Designing a minibinder for archaeal ribosomal protein eL19

This site on the large ribosomal subunit protein eL19 poses a mixed chemical problem. Its helices and loops carry charged side chains and exposed backbone alongside aromatic and aliphatic groups, so a binder has to cover greasy surface without stranding the polar groups beside it.

Target sequence: MDLQKRLGSQVLKCGVGRVRFDPSQLEEIKKAITRFDIQRLVSKGLIYKLQAQGISRSRAKQTASQKRKGRQKGQGSRKGKSTARLNPKTRWVKAVRAQRELLRNLREGGWIDNAGFKELYAKVKGGFFRSVNHIKIYIKEQDLVKGAAKAVKTDGK

Starting design, a 91-residue minibinder: SEEEKEEIIKELERIIAILRRLFRIVHRILAYLNKLEKETEKEMKTGKNKKELEKKLRKIDEIADILMEILKILYNALVETVEAKREVESQ

Modelled complex:
């Protein structure tokens, strides 16, 4: 069952300890050896994750509550460990592709103009950002300040 | 009262400027850590001291995660300050 637990955690995007199997269908679950098989069983409801019922917003912010003993919330050791395990070239390629995809989506959605896209794309190519989250907070700060300046100008009416 | 309102707005603008300067400083430190990470990975290709260099990379990731948390704190502070400024301006 360790294989199925690991695959289930990947499909459900939760910790292995939260993955549950239907005890009446264990034989079918044991036959599942691929991610596709696990996804199918999840769709049927034979594999599911426990809902951590509690103060959902506080619990959502406290990723440590998932593991309870993890306390690796925000420490980033989990984040660093998963990225540090990949081949350095593969890790950079994945990070760059994710960042470029984000920038394309933001331009298509009208969140950044062509000039902003060009600047950010060059920064991605140069390795300025560590992650998609780094880009997001960089852009959010820029937009927040721009919004404040626009509010002052319209207030002059 | 309008003089008092204008002074509050100016003070909030000073706070915004300080927070933005802190943002730029943290971004520069993160960029330096990215450079250091690349240099360490290049050194690892020589095959010497691989375990020590992996330990150094883990430390870099830990520091970068702390700095990312600081950016989130700075962003939240900036949001509160900008909202306070907008509220005073709307009075």
């Amino acid at each position: 069952m360790d294989l199925q637990k690991r695959l289930g955690s990947q499909v459900l995007k939760c910790g292995v300890g939260r993955v549950r199997f239907d005890p009446s269908q264990l034989e079918e679950i044991k036959k599942a050896i691929t991610r596709f098989d696990i996804q199918r069983l999840v769709s049927k409801g034979l594999i599911y994750k426990l809902q951590a019922q509690g103060i959902s917003r506080s619990r959502a912010k406290q990723t440590a509550s998932q593991k309870r003993k993890g306390r690796q919330k925000g420490q980033g050791s989990r984040k660093g460990k998963s990225t540090a395990r990949l081949n350095p070239k593969t890790r950079w390629v994945k990070a760059v592709r994710a960042q470029r995809e984000l920038l394309r989506n933001l331009r298509e959605g009208g969140w950044i103009d062509n000039a902003g896209f060009k600047e950010l794309y060059a920064k991605v190519k140069g390795g300025f950002f560590r992650s998609v989250n780094h880009i997001k907070i960089y852009i959010k700060e820029q937009d927040l300040v721009k919004g404040a300046a626009k509010a002052v100008k319209t207030d002059g009416k | 009262s309008e003089e008092e309102k204008e002074e509050i707005i100016k003070e909030l603008e000073r706070i915004i400027a300080i927070l933005r300067r802190l943002f730029r400083i943290v971004h520069r430190i993160l960029a330096y850590l990215n450079k250091l990470e690349k240099e360490t990975e290049k050194e690892m290709k020589t095959g010497k001291n691989k375990k020590e260099l992996e330990k150094k990379l883990r430390k870099i990731d830990e520091i970068a995660d702390i700095l990312m948390e600081i950016l989130k704190i700075l962003y939240n502070a900036l949001v509160e300050t900008v909202e306070a400024k907008r509220e005073v301006e709307s009075q």

All structures and binding effects described here are inferred by computation, and none has been observed in an experiment. Each round changes the binder and compares it with the running best, initially the starting design. Residues belong to the binder unless marked as the target's.

1. What does E37L/E41N/V82M do to the starting design? Result: It is predicted to weaken binding and is dropped. In helix 1, E37 originally forms salt bridges with target R91 and R130, while E41 pairs with target R91 and rests on target P88. In helix 2, V82 touches target L144. The variant has no reliable pose, so its contacts are unknown. Losing acids that face arginines is a plausible cause, though the longer methionine may also matter.

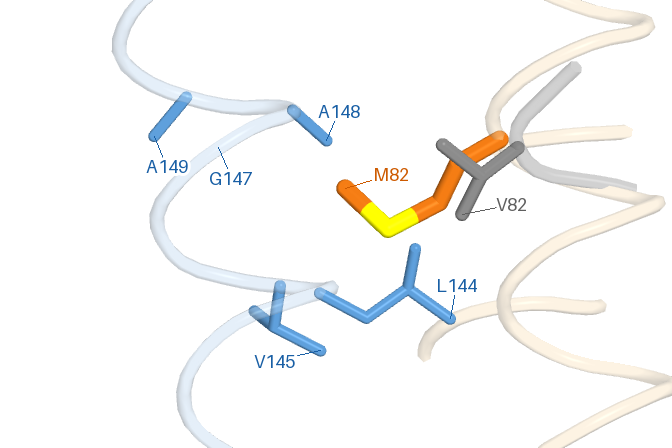
V82M laid onto the earlier pose near target L144, V145 and A148, with the old side chain gray, the new one orange and target residues blue. Here and below, any dashes link polar atoms that lie close in one sampled model; only those that persist from model to model count as bonds in the text.

2. How does K45G/A77Q fare? Result: Predicted binding is essentially unchanged, and the starting design stays. Neither position 45 in helix 1 nor position 77 in helix 2 holds a steady contact with the target, before or after, which may explain the tolerance.

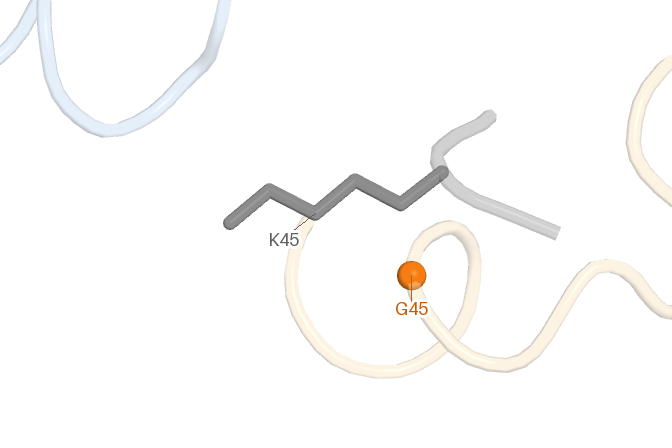
K45G, with no target residue close enough to be drawn.

3. What follows from L33P/E37K/E69P? Result: This set is predicted to weaken binding greatly and is discarded. L33 only grazes target R130 and E69 has no lasting contact, but proline at these positions could disrupt both helices. E37K also puts a positive charge where an acid paired with target R91 and R130. The variant cannot be placed with confidence, and these explanations cannot be separated.

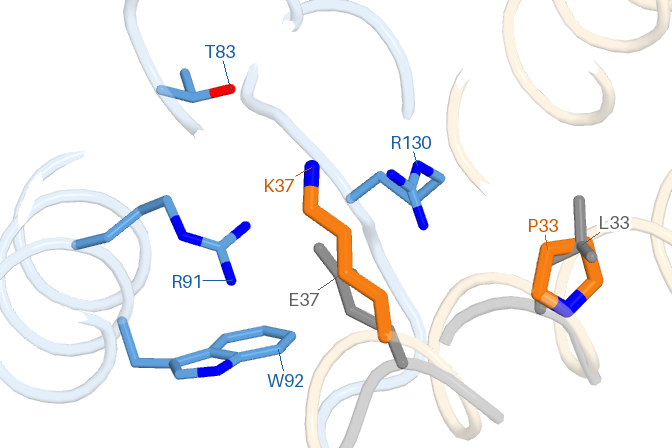
E37K and L33P laid onto the earlier pose near target R91, W92 and R130.

4. What happens with D65S/L71Q/R86N, all in helix 2? Result: Binding is predicted to weaken sharply, so the starting design remains. L71 lies against target I137, whereas D65 has no steady partner and R86 merely brushes the target around L144 and A148. Putting polar glutamine into a hydrophobic contact is the likeliest cost, but it is not tested alone and the new pose is uncertain.

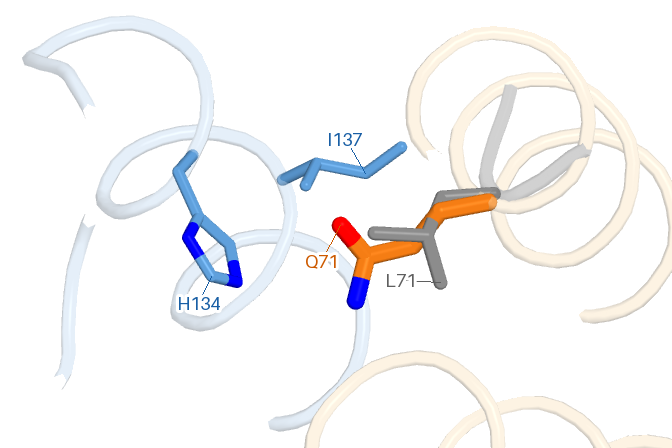
L71Q laid onto the earlier pose beside target H134 and I137.

5. Does E7R/K38M in helix 1 alter the picture? Result: Predicted binding holds about level, and the pair is not kept. Position 7 stays clear of the target. M38 lies against target W92 just as K38 does, suggesting that this contact relies on the side chain's hydrocarbon portion more than its charge. F23 also gains a contact with target I137, without evident benefit.

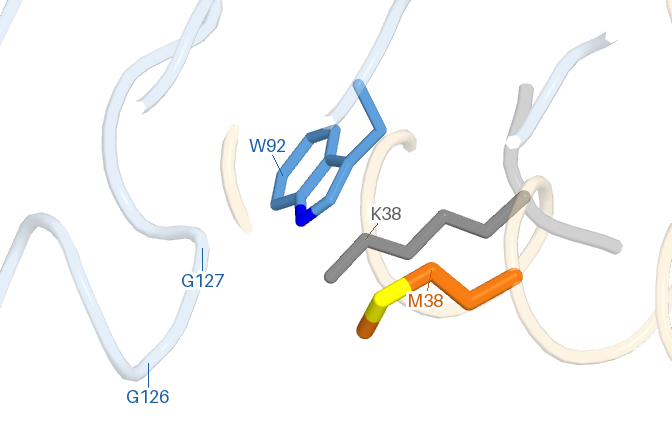
K38M beside target W92, G126 and G127.

6. What does E62S do by itself? Result: It leaves predicted binding much the same and is set aside. Neither glutamate nor serine at this helix 2 position engages the target steadily, so the charge appears dispensable.

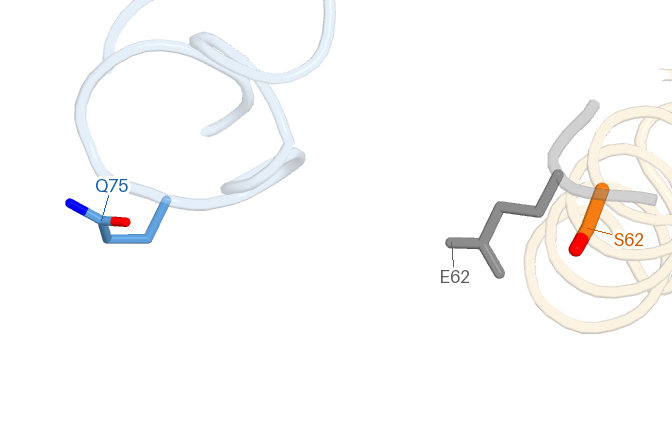
E62S near target Q75.

7. How does L30M/I66R/A77Q compare? Result: It is predicted to strengthen binding and becomes the running best. In helix 1, L30 touches target H134, while the longer, more flexible M30 reaches target R130 as well. Nearby, N34 gains a hydrogen bond to the backbone of target F129. Positions 66 and 77 make no steady target contact in either form. Methionine's reach is therefore an attractive explanation, although the gain belongs to the set as a whole.

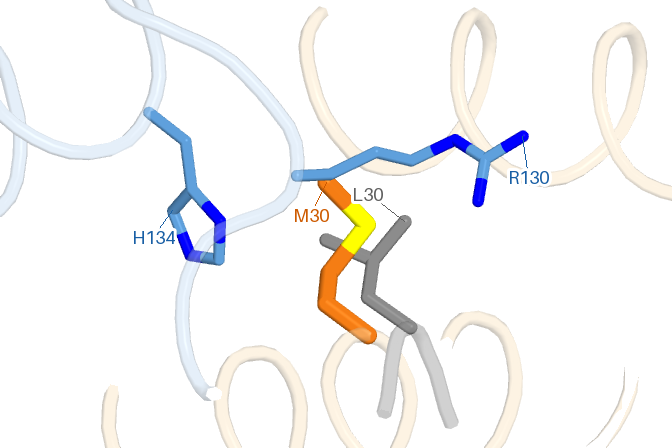
L30M with target R130 and H134.

8. What is the effect of R20E/L71K? Result: A large weakening of binding is predicted, and both changes are rejected. R20 in helix 1 forms a salt bridge with target E141 and touches target V145, so the reversal could set acid against acid. L71K brings a charge to the hydrophobic contact with target I137. No dependable pose emerges. As in round 4, a polar replacement for L71 accompanies a large loss, again alongside another change.

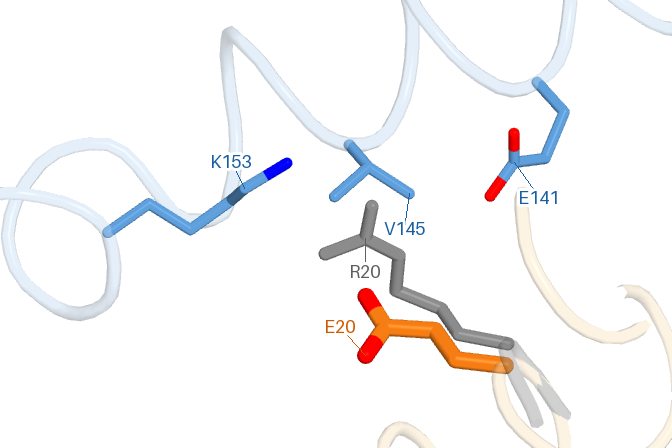
R20E laid onto the earlier pose near target E141, V145 and K153.

9. What comes of M30A/E37L/E41R? Result: The trio is predicted to weaken binding severely and is not carried forward. In the running best, M30 covers target R130 and H134, E37 pairs with target R85, R91 and R130, and E41 pairs with target R85 while touching target P88. The variant's pose is unresolved, but shrinking M30, removing the acids and adding a positive charge near arginines could each contribute.

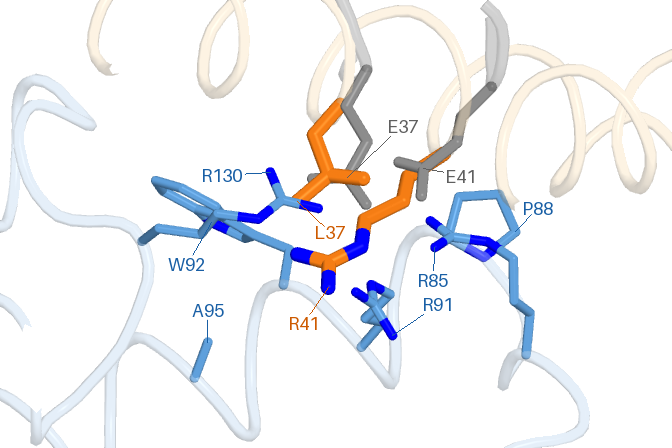
E37L and E41R laid onto the earlier pose near target R85, P88, R91 and R130.

10. Where does K45G/Y75L lead? Result: The pair is predicted to strengthen binding, giving a new running best. In helix 2, Y75 contacts target I137, K140 and E141, and the smaller L75 keeps I137 and K140. H27 gains a hydrogen bond to target E141, N34 one to the backbone of target F128, and E41 a salt bridge to target R91. Meanwhile, R20 loses its salt bridge to target E141, and E37 and E41 lose theirs to target R85. Position 45 still has no steady contact, so removing the bulky ring may be what lets the interface resettle, though Y75L is not tested alone.

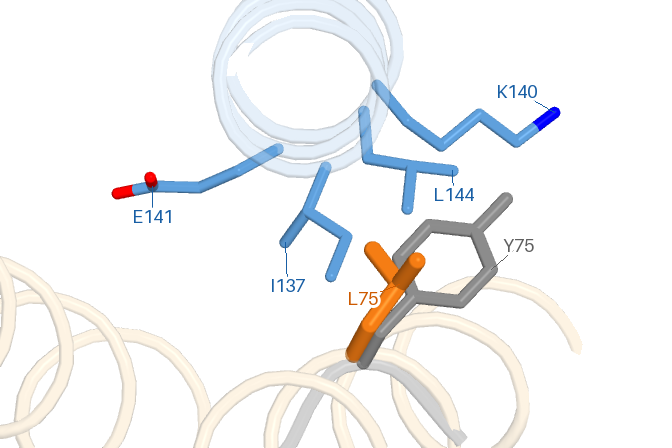
Y75L, with the old binder laid onto the new pose, near target I137, K140, E141 and L144.

11. What does N34I/E37S/E62Y bring? Result: Predicted binding weakens greatly, and the running best stands. N34 in helix 1 lies against target R130 and hydrogen bonds to it and to the backbone of target G127, F128 and F129. An isoleucine side chain cannot make such bonds, and serine cannot replace the salt bridges of E37. Position 62 has no steady contact to lose. With no trustworthy pose, the loss of this polar network is a likely but unconfirmed cause.

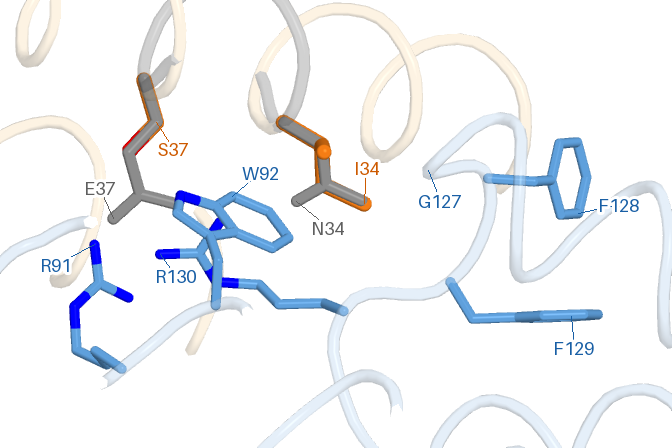
N34I and E37S laid onto the earlier pose near target R91, G127, F128, F129 and R130.

12. How does the binder respond to F23M/E37D/E62A? Result: These changes are predicted to weaken binding by a wide margin and are dropped. F23 in helix 1 rests on target E141, and position 62 lacks a steady partner. Aspartate keeps the charge of E37 but is shorter, so it may fail to reach target R91 and R130. Losing the phenylalanine ring could also be responsible, and the variant gives no confident placement that would settle the matter.

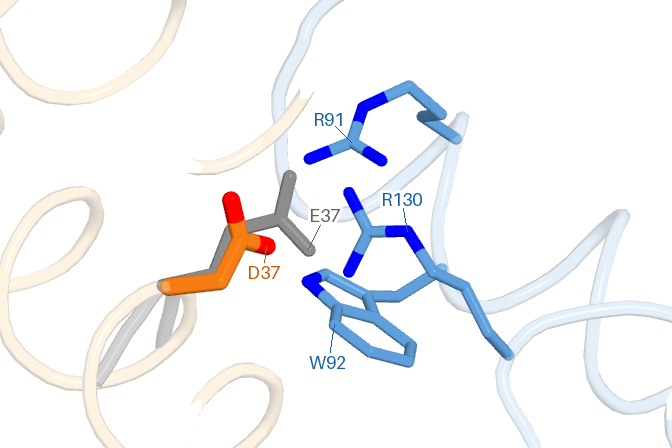
E37D laid onto the earlier pose near target R91, W92 and R130.

13. What does K85A/R86Y do near the end of helix 2? Result: There is little difference in predicted binding, and the pair is not adopted. A85 gives up the hydrogen bond from K85 to the backbone of target A148. Unlike R86, which has no steady contact here, Y86 bonds to the backbone of target G147 and touches target A151. The pose shifts, and E13 meets target V152. The gains and losses may simply cancel.

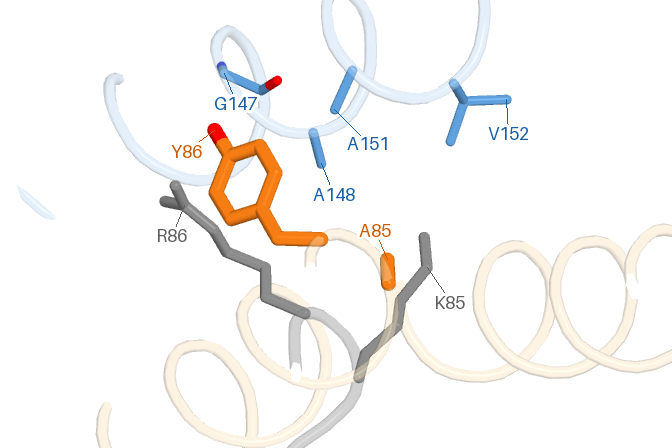
R86Y and K85A near target G147, A148, A151 and V152.

14. What about M44L alone? Result: Binding is predicted to stay about the same, so the running best is retained. This helix 1 swap exchanges similar hydrophobic side chains, and neither makes a lasting contact with the target.

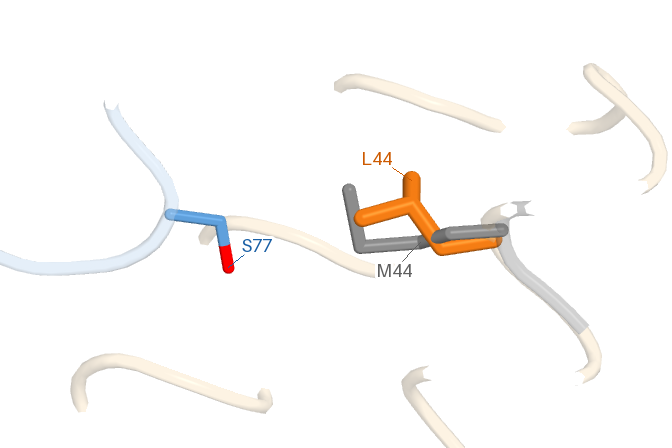
M44L, with the old binder laid onto the new pose, near target S77.

15. How does I29K/M44L/K85L perform? Result: The set is predicted to strengthen binding and takes over as the running best. Positions 29 and 44 have no steady target contact before or after. L85 loses the lysine's hydrogen bond to the backbone of target A148 and only skims that residue. Since M44L alone makes little difference, I29K, K85L or the combination probably matters, but the contacts do not explain the gain.

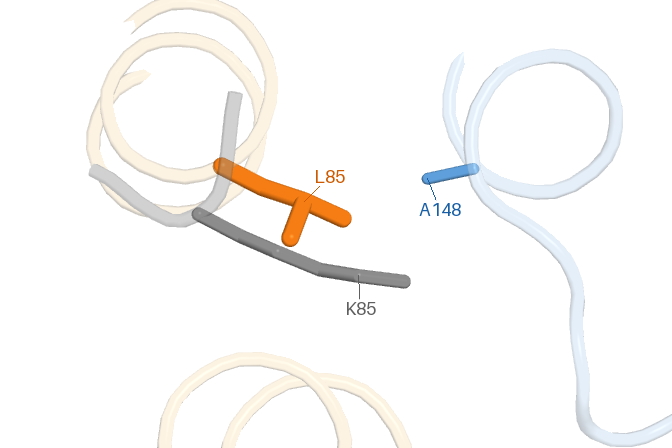
K85L beside target A148.

16. What does E89V do at the end of helix 2? Result: It is predicted to strengthen binding and is carried forward. E89 has no steady contact, whereas V89 settles against target D155, and K5 in helix 1 gains a salt bridge to the same aspartate. This change stands alone, so it earns the credit. Removing a negative charge plausibly relieves repulsion and lets the lysine pair with the target's acid.

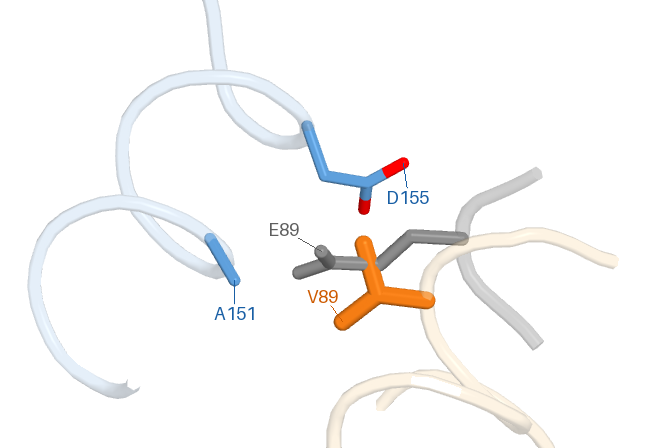
E89V near target A151 and D155.

17. What is the outcome of H27F/N34L/K38I in helix 1? Result: Binding is predicted to weaken greatly, and the running best is kept. H27 lies against target F128 and Y138 and hydrogen bonds to target H134 and E141. Phenylalanine keeps a ring but cannot make those bonds, and leucine likewise cannot reproduce the bonds from N34 to the target's loop. Branched isoleucine may also fit target W92 differently from K38. The pose is uncertain, so lost hydrogen bonding remains an inference.

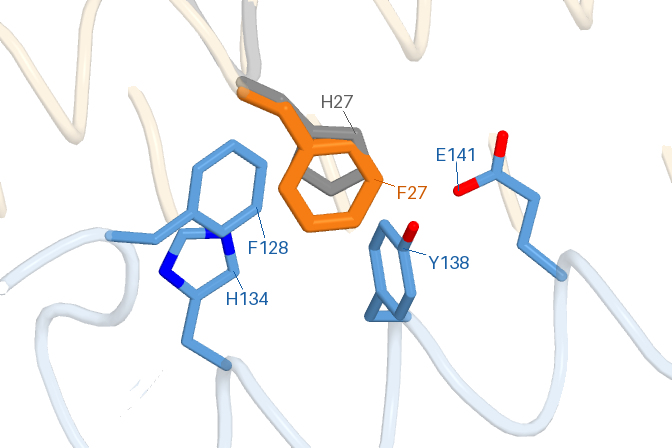
H27F laid onto the earlier pose among target F128, H134, Y138 and E141.

The overall best is the design from round 16, carrying I29K/L30M/M44L/K45G/I66R/L75 in place of Y75, together with A77Q/K85L/E89V. It is predicted to bind far more strongly than the starting design, and its modelled interface is confident.

Final design: SEEEKEEIIKELERIIAILRRLFRIVHRKMAYLNKLEKETEKELGTGKNKKELEKKLRKIDEIADRLMEILKILLNQLVETVEALREVVSQ

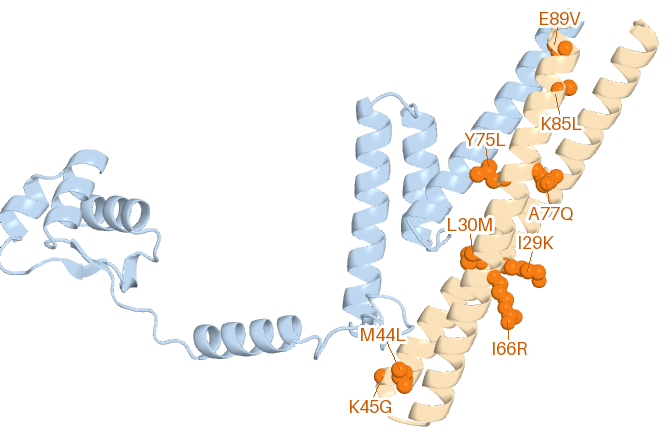
The whole final complex, with the target pale blue, the binder pale orange and side chains that differ from the start as orange spheres.

For this target, the predictions favor a largely polar anchor on helix 1. E37, E41 and D61 from helix 2 supply acids for target R91 and R130. N34 offers an amide to the target's G127–R130 loop, and H27 combines a ring with hydrogen bonds to target H134 and E141. Around them, methionine at 30 spans target R130 and H134, F23 rests on target E141, and lysine or methionine at 38 covers target W92.

Along helix 2, the predictions favor aliphatic side chains. L71 and L75 meet target I137, L78 and V82 meet target L144, and L85 lies against target A148 and V152 in the final model. Position 89 does better with valine than glutamate beside target D155, which pairs with K5.

The predictions argue against replacing E37, even with aspartate, and against hydrophobic residues at 27 or 34, polar residues at 71, an acid at 20 and prolines within the helices. Each of these warnings comes from changes made in combination, so the share of any single position remains uncertain.